# Nanobody swaps against regulatory protein MunI

The target is regulatory protein MunI from Candidatus Roizmanbacteria: MKYKHTYGRLGKEISRIRKAKDISQDNLAVNCNIDRSYLSEIEEGKANPSLKILCNIADGLNIQISQLFINI

The starting binder is a nanobody (VHH): QVQLVETGGGLVQAGGSLRLSCVASGGTSSIFIMGWFRQAPGKERDFVAGIVISNGQTYYQDSVKGRFTISRDNAKNTVYLQMNSLKPEDTAVYYCKAIVVDEERGGGVYEVWGRGTLVTVSS

A model of the two together, with the target as the first chain:
């Protein structure tokens, strides 16, 4: 049994939802109080954001945080 | 470390029922979501159902809504998948998955999978 971080699929899901809601990376980053470059790294699966940052992203997307994880 | 063990798979006739169990052990207070995925022969692993551990909110793939029910028993660290009105297309290996938050070092998020349990639905 292998434990692994799921940040690649998580980042893709964040990007999918953001684009579906027509929210730019710049606007989401401002709403989450993070650098746009860091948001870009998160969406590409290159960062390991804390749950707190993920909660802020979910709030910025106006979704429940569980929606980021349920089917990835 | 969190570990997941599935039980309850088997052979059943179409129209029948099975209940799958997934028992979690190890740092189970770190589990945020548990759920079930399935993989039919030659296909990718697909989401079936999930449950948020803290509040019991549930999610279902459209194809199983009304036939499958996910539930939890937090005292036993167990989630269940009650599968009713089974069809041959439900034949798959069913995997339990957990989303775990590691609070010790900045709240990292990772996934844990069970080994799976085979469900075969005969016509």
């Amino acid at each position: 049994m292998k434990y692994k971080h799921t940040y690649g699929r998580l980042g893709k899901e964040i990007s999918r939802i953001r684009k579906a809601k027509d929210i730019s990376q710049d606007n989401l980053a401002v709403n989450c109080n993070i650098d746009r470059s860091y948001l870009s790294e998160i969406e590409e699966g290159k960062a390991n954001p804390s749950l707190k940052i993920l909660c802020n992203i979910a709030d910025g997307l106006n979704i429940q945080i569980s929606q980021l994880f349920i089917n990835i | 470390q969190v570990q997941l063990v599935e039980t309850g798979g088997g052979l059943v006739q179409a129209g029948g029922s099975l209940r799958l169990s997934c028992v979690a052990s190890g740092g189970t207070s770190s589990i945020f979501i548990m759920g079930w995925f399935r993989q039919a022969p030659g296909k990718e692993r697909d989401f079936v159902a999930g449950i948020v551990i803290s509040n019991g909110q549930t999610y279902y793939q459209d194809s199983v809504k009304g036939r499958f029910t996910i539930s939890r028993d937090n005292a036993k660290n167990t989630v269940y998948l009650q599968m009713n009105s089974l069809k041959p297309e439900d034949t798959a290996v069913y995997y339990c998955k957990a989303i775990v938050v590691d609070e010790e070092r900045g709240g990292g998020v990772y996934e844990v999978w069970g080994r799976g349990t085979l469900v075969t639905v005969s016509s």

The site combines the target's helical residues, including Tyr7, Leu51, Ile65, Ser66, Phe69 and Ile70, with loop residues such as Tyr3 and Ile72. The nanobody meets it with all three binding loops (CDR1, CDR2 and CDR3) and part of its framework. Numbering is sequential along each chain, not by an antibody scheme.

All structures and binding outcomes here are computer predictions, not measurements. Each variant is built on and compared with the baseline, the best design up to that point.

## Glu111→Leu

The binder's Glu111, in CDR3, forms a salt bridge with the target's Arg9. What happens with leucine there?

The swap is predicted to be helpful and enters the baseline. Leu111 rests against the target's Ile72, while the binder's Lys97 gains a hydrogen bond to the backbone of target Phe69 and no longer lies near the like-charged Arg9. Together these probably outweigh the lost bridge.

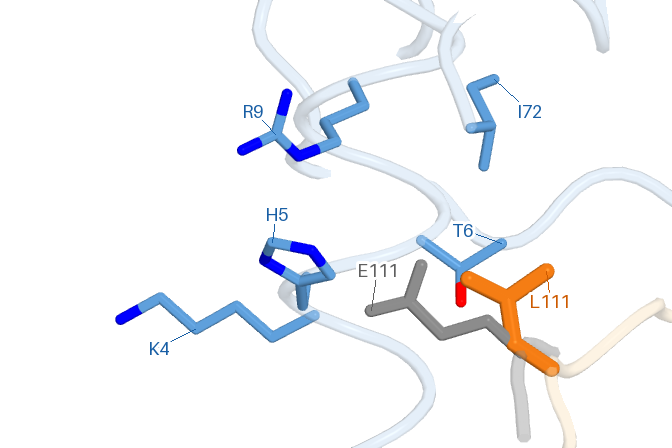
Glu111→Leu, with the old side chain gray, the new one orange and target residues, including Arg9 and Ile72, blue. Here and below, any dashes link polar atoms that lie close in one sampled model; the text follows the consensus of the predictions, so the two can differ.

## Tyr59→Leu

In CDR2, Tyr59 lies against the target's Ser66 and Ile70. How does leucine compare?

It is predicted to be harmless but brings no gain, so the baseline stays. Leu59 touches only Ile70, suggesting that nonpolar contact there can suffice without a ring.

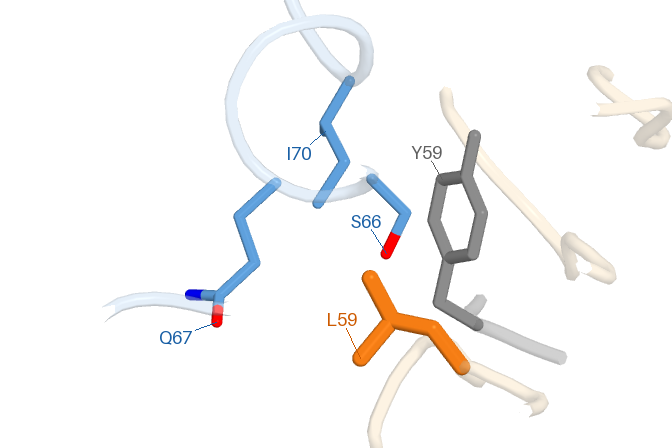
Tyr59→Leu beside target Ser66 and Ile70.

## Phe32→Gln and Ile99→Met

CDR1's Phe32 contacts the target's Leu51, Ile65 and Phe69, and CDR3's Ile99 also meets Phe69. What follows from changing both?

The pair is predicted to be tolerated, leaving the baseline as it is. Gln32 retains only Leu51, and Met99 still reaches Phe69. The binder's Ile33 and Phe37 pick up target Ile65 and Phe69 respectively, perhaps compensating.

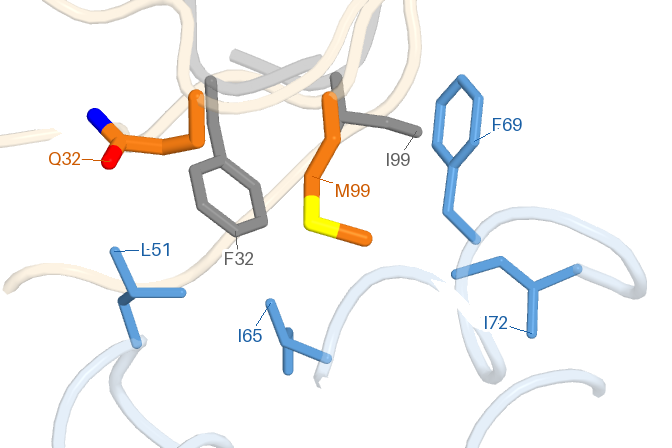
Phe32→Gln and Ile99→Met near target Leu51, Ile65 and Phe69.

## Asp102→Leu

Asp102 in CDR3 hydrogen-bonds to the target's Tyr3. What does a nonpolar side chain of similar size do?

Leucine is predicted to be harmful and is dropped. It finds no steady contact, the binder shifts, and the backbone hydrogen bond from binder Gly107 to target Leu51 disappears. Aspartate may hold the loop in position.

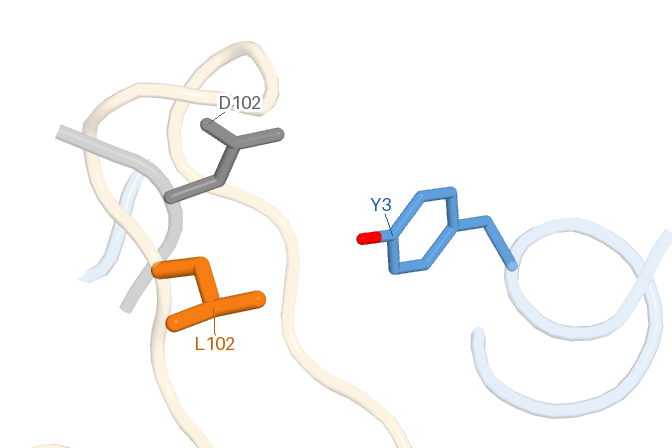
Asp102→Leu next to target Tyr3.

## Tyr110→Gly

CDR3's Tyr110 leans on the target's Tyr3. What if its side chain is removed?

This is predicted to be damaging, so tyrosine stays. Gly110 only grazes Tyr3, and the binder's Asp102 loses its hydrogen bond to that residue. The ring probably helps organize this corner of the interface.

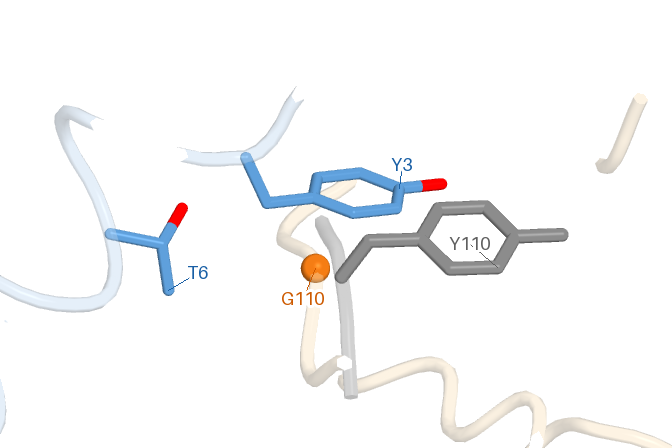
Tyr110→Gly with target Tyr3 and Thr6.

## Gly107→Leu and Gly108→Phe

In CDR3, Gly107 bonds backbone to backbone with the target's Leu51, while Gly108 skims target Tyr7, Pro49 and Ser50. How do two large side chains fare?

Together they are predicted to be harmful, and neither is kept. Leu107 contacts Ser50 and Leu51 without the backbone bond, Phe108 hardly reaches Tyr7, and the binder shifts. Crowding is plausible, though neither swap can be blamed alone.

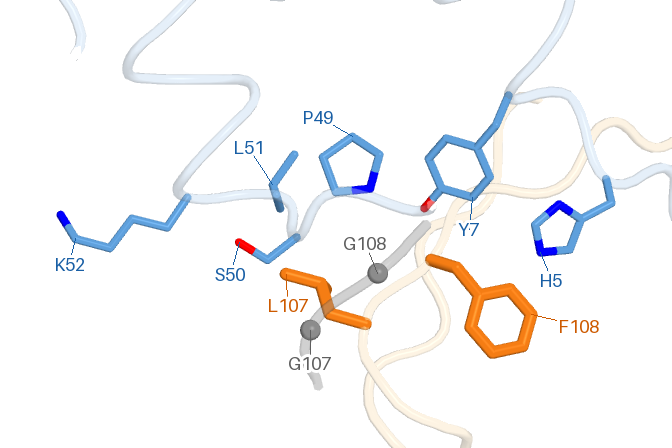
Gly107→Leu and Gly108→Phe near target Tyr7, Pro49, Ser50 and Leu51.

## Tyr59→His

The binder's Tyr59 covers target Ser66 and Ile70. What is the effect of a smaller, more polar ring?

Histidine is predicted to be damaging and is set aside. It hydrogen-bonds to Ser66 and still touches Ile70. Since leucine is tolerated, nonpolar character seems to matter more here than that bond.

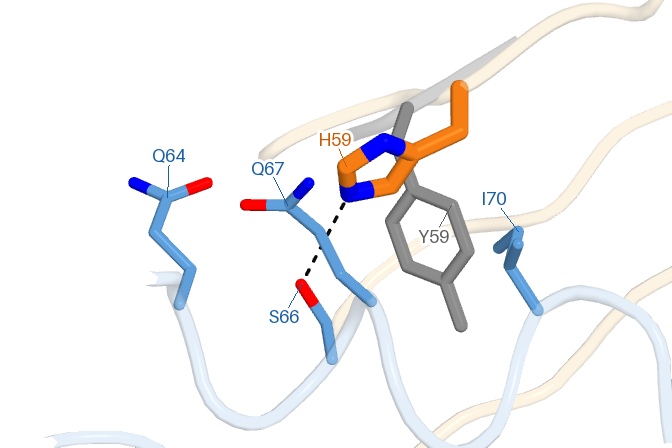
Tyr59→His beside target Ser66 and Ile70.

## Val52→Ile

Val52 in CDR2 makes only glancing contact with the target's Ser66. What does one more carbon do?

The swap is predicted to be advantageous and joins the baseline. Ile52 merely brushes target Ile65, while the binder's Val109 gains contact with target Leu54. The local contacts do not explain the gain, which may be indirect.

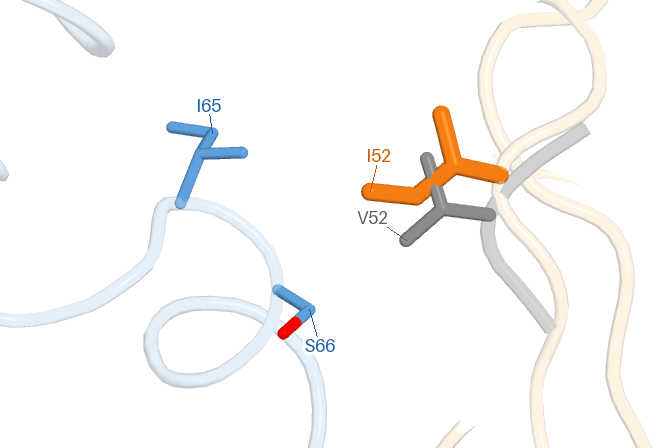
Val52→Ile near target Ile65 and Ser66.

## Tyr110→Arg

The binder's Tyr110 now touches both Lys2 and Tyr3 of the target. How does arginine compare?

It is predicted to be harmful, and the baseline stands. Arg110 keeps only Tyr3. As with glycine, the missing ring may be the cost, and a positive charge near Lys2 could add to it.

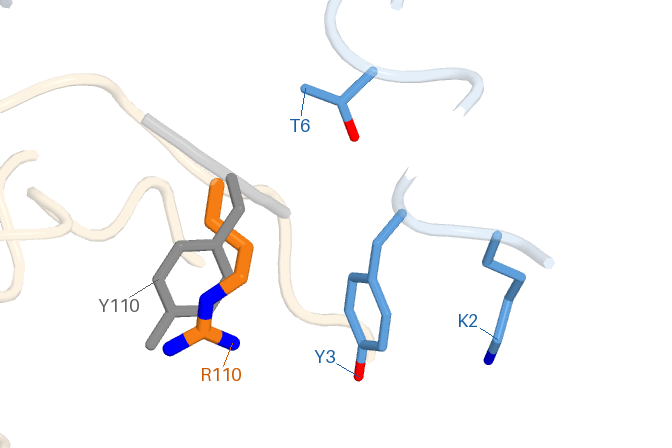
Tyr110→Arg with target Lys2 and Tyr3.

## Asp102→Thr

The binder's Asp102 both hydrogen-bonds to and lies against target Tyr3. What happens with a small, neutral, polar residue?

Threonine is predicted to be very damaging and is rejected. It makes no lasting contact, the binder moves, and the bond between binder Gly107 and target Leu51 breaks again. A hydroxyl apparently cannot replace the carboxylate.

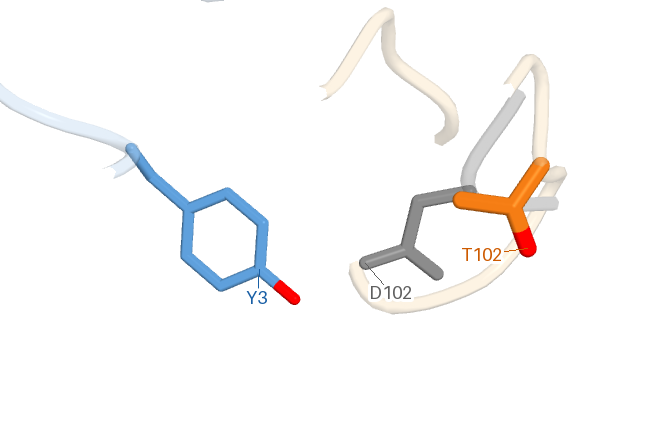
Asp102→Thr next to target Tyr3.

## Val101→Met

CDR3's Val101 sits against the target's Leu51. What does a longer, flexible side chain do?

Methionine is predicted to be severely harmful, so valine remains. No reliable binding arrangement emerges, leaving no contacts to explain the result.

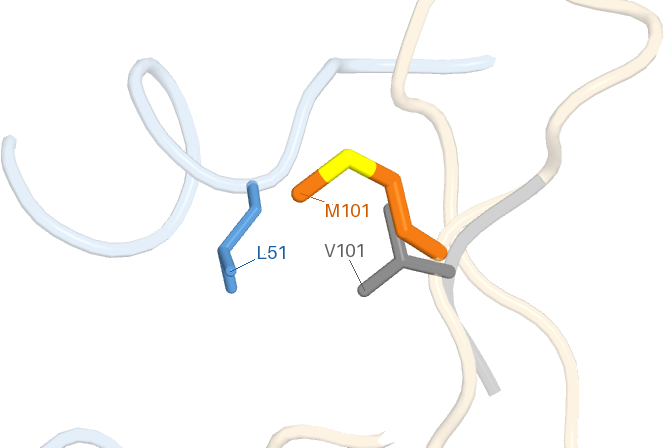
Val101→Met with target Leu51.

## Gly107→Ser

The binder's Gly107 shares a backbone hydrogen bond with target Leu51. What if it gains a small side chain?

On this baseline, serine is predicted to be highly damaging and is not kept. Ser107 preserves the bond and adds contact with target Ser50, while binder Ile33 loses target Phe69. These modest changes do not readily explain so large a drop.

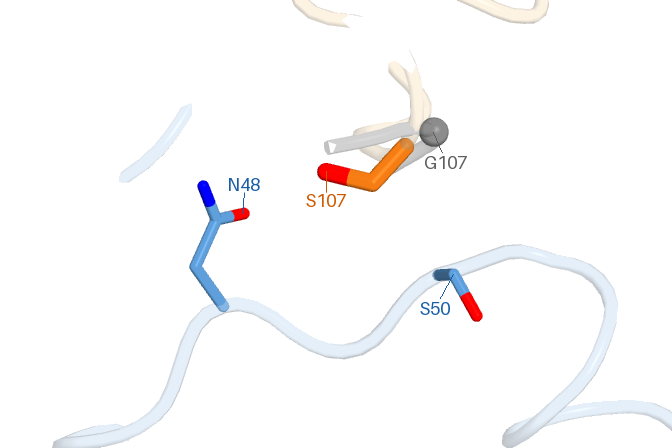
Gly107→Ser near target Asn48 and Ser50.

## Gln57→Arg and Leu111→Glu

CDR2's Gln57 just reaches the target's Gln64, and the binder's Leu111 contacts target Ile72. How do two charged replacements fare?

The pair is predicted to be very harmful and is discarded. Arg57 lies against Gln64 and Glu111 restores the bridge to target Arg9, but binder Lys97 loses its bond to the backbone of target Phe69. This fits the earlier preference for Leu111, although Arg57 may contribute.

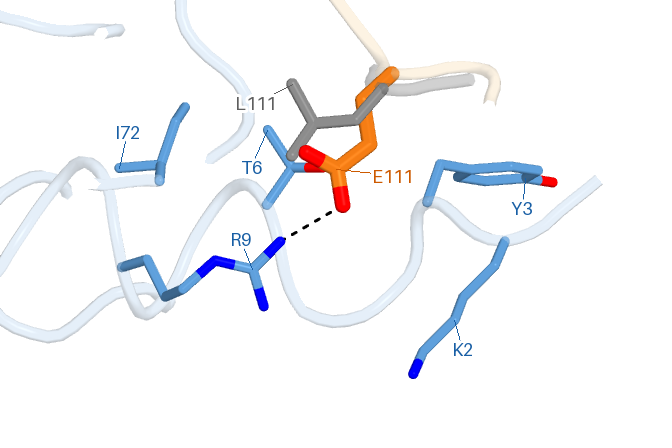
Leu111→Glu with target Arg9 and Ile72.

## Phe32→Tyr and Arg105→His

The binder's Phe32 touches target Leu51, Ile65 and Phe69, while Arg105 in CDR3 rests on target Tyr3. What comes of swapping both?

The combination is predicted to be damaging, so the baseline holds. Tyr32 loses Phe69, and His105 only skims target Tyr3 and Asn48. Thinner contact at either position could be responsible.

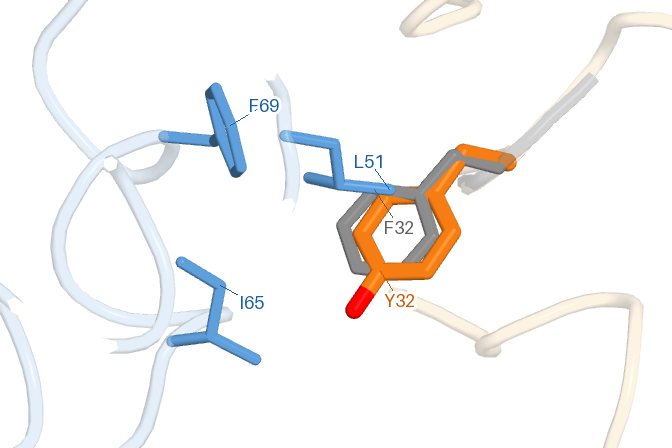
Phe32→Tyr beside target Leu51, Ile65 and Phe69.

## Asp102→Phe

The binder's Asp102 is hydrogen-bonded to target Tyr3. What happens when a ring faces that tyrosine?

Phenylalanine is predicted to be strongly harmful and is dropped. It holds no steady contact, and binder Gly107 again loses its bond to target Leu51. Three replacements with this pattern suggest that aspartate anchors CDR3.

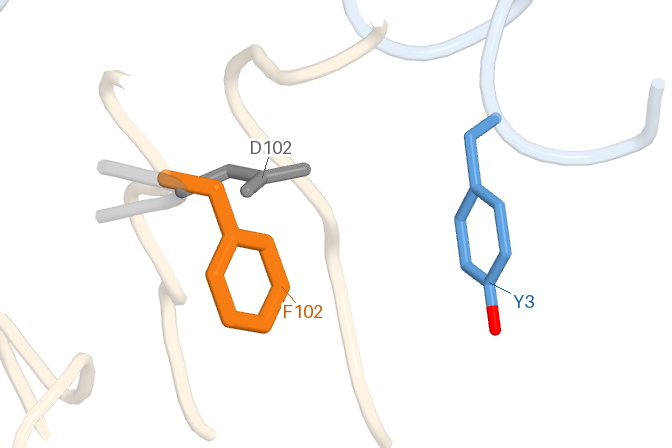
Asp102→Phe next to target Tyr3.

## Tyr59→Phe and Arg105→Tyr

The binder's Tyr59 contacts target Ser66 and Ile70, and its Arg105 contacts target Tyr3. How does this aromatic pair compare?

It is predicted to be tolerated, without displacing the baseline. Phe59 adds target Phe69. Tyr105 lies against target Lys2, Tyr3 and Asn48, hydrogen-bonding to Asn48 and the Lys2 backbone, and binder Asp102 gains a salt bridge to Lys2. More contacts need not improve a prediction.

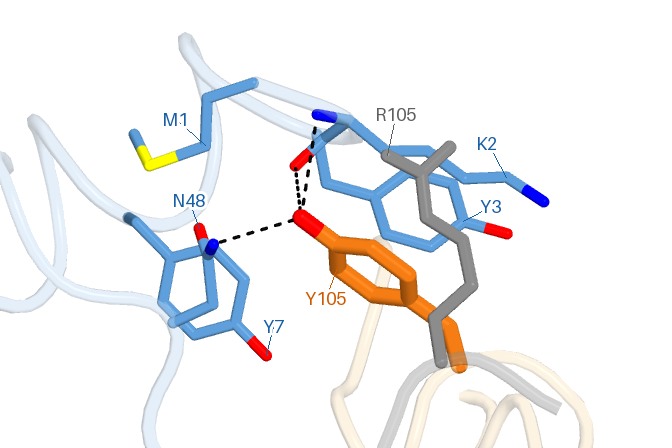
Arg105→Tyr among target Lys2, Tyr3 and Asn48.

## Arg105→Glu and Gly108→Gln

The binder's Arg105 touches target Tyr3, while its Gly108 grazes target Asn48, Pro49 and Ser50. What do a charge reversal and a new amide do?

Together they are predicted to be highly advantageous, and both enter the baseline. Binder Glu105 and Asp102 each form a salt bridge with target Lys2. Gln108 nestles against target Tyr3, Tyr7 and Asn48, hydrogen-bonding to the last. Matched charges and a better-filled space probably outweigh lost contacts with target Leu51 and Leu54, but the credit cannot be divided between the swaps.

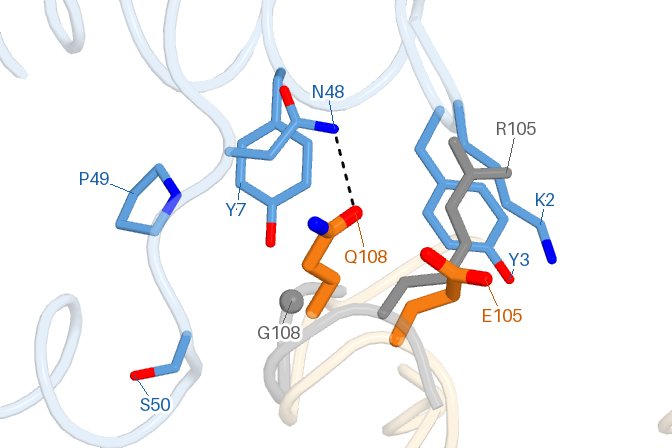
Arg105→Glu and Gly108→Gln with target Lys2, Tyr3, Tyr7 and Asn48.

## Leu111→Tyr

The binder's Leu111 rests against target Ile72. What does a larger, aromatic residue do?

Tyrosine is predicted to be very damaging, so leucine stays. Tyr111 meets target Thr6 instead, binder Lys97 loses its bond to target Phe69, and binder Glu105 loses its bridge to target Lys2. Like glutamate, tyrosine seems a poor match for the space beside Ile72.

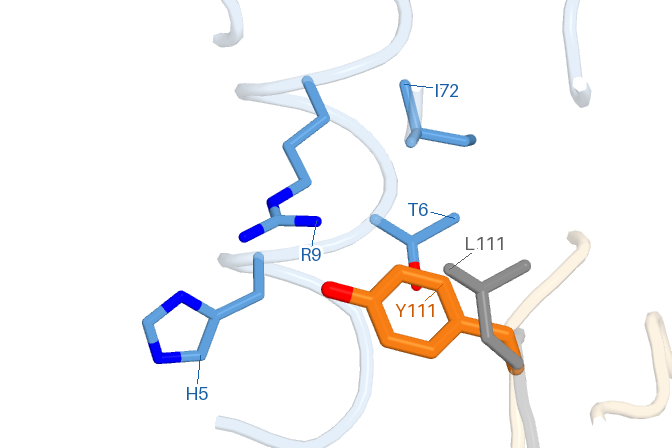
Leu111→Tyr near target Thr6 and Ile72.

## Gly107→Ser

Now beside Gln108, the binder's Gly107 still bonds to the backbone of target Leu51. How does serine fare in this setting?

Here it is predicted to be harmless, though no better, and glycine is retained. The backbone bond survives, while binder Glu105 loses its bridge to target Lys2. The contrast with the earlier serine variant suggests that the surrounding loop determines what this position accepts.

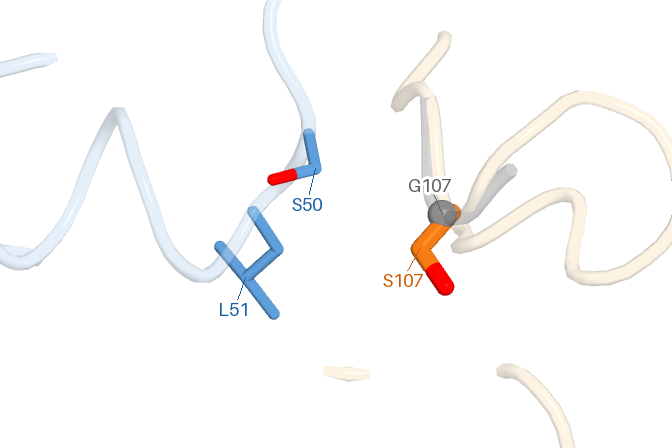
Gly107→Ser beside target Ser50 and Leu51.

## The resulting design

The best design carries Val52→Ile, Arg105→Glu, Gly108→Gln and Leu at 111 from Glu111→Leu. It is predicted to bind far better than the start, with a confidently modelled interface.

Its sequence is: QVQLVETGGGLVQAGGSLRLSCVASGGTSSIFIMGWFRQAPGKERDFVAGIIISNGQTYYQDSVKGRFTISRDNAKNTVYLQMNSLKPEDTAVYYCKAIVVDEEEGGQVYLVWGRGTLVTVSS

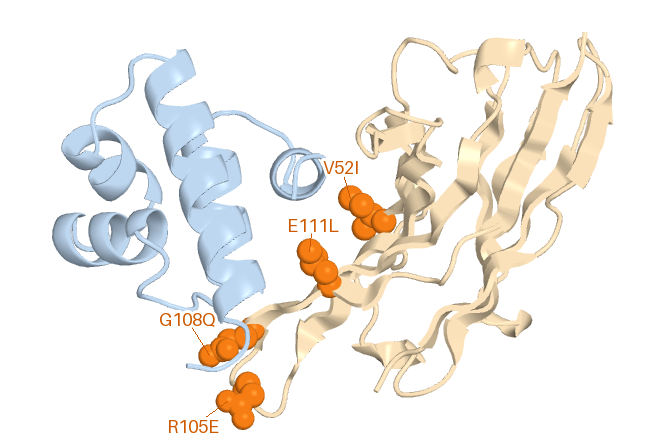
The whole final complex, with the target pale blue, the binder pale orange and side chains that differ from the start as orange spheres.

## What this target wants from a binder

The predictions favor nonpolar cover for the target's Leu51, Ile65, Phe69, Ile70 and Ile72. Binder Phe32, Ile33, Phe37, Phe47, Tyr59, Ile99, Val109 and Leu111 supply it, with Lys97 bonding to the target backbone. Position 59 accepts leucine or, in a paired swap, phenylalanine. Position 111 does best with leucine, and isoleucine beats valine at 52.

Around the target's Lys2, Tyr3 and Asn48, the predictions favor acidic and polar partners: binder Asp102 above all, Glu105 together with Gln108, and the ring of Tyr110. Glycine is the safest choice at binder position 107, where the backbone bonds to target Leu51.

They argue against replacing the binder's Asp102 or Tyr110, and against histidine at 59, methionine at 101, glutamate or tyrosine at 111, and bulky residues at 107 and 108 together.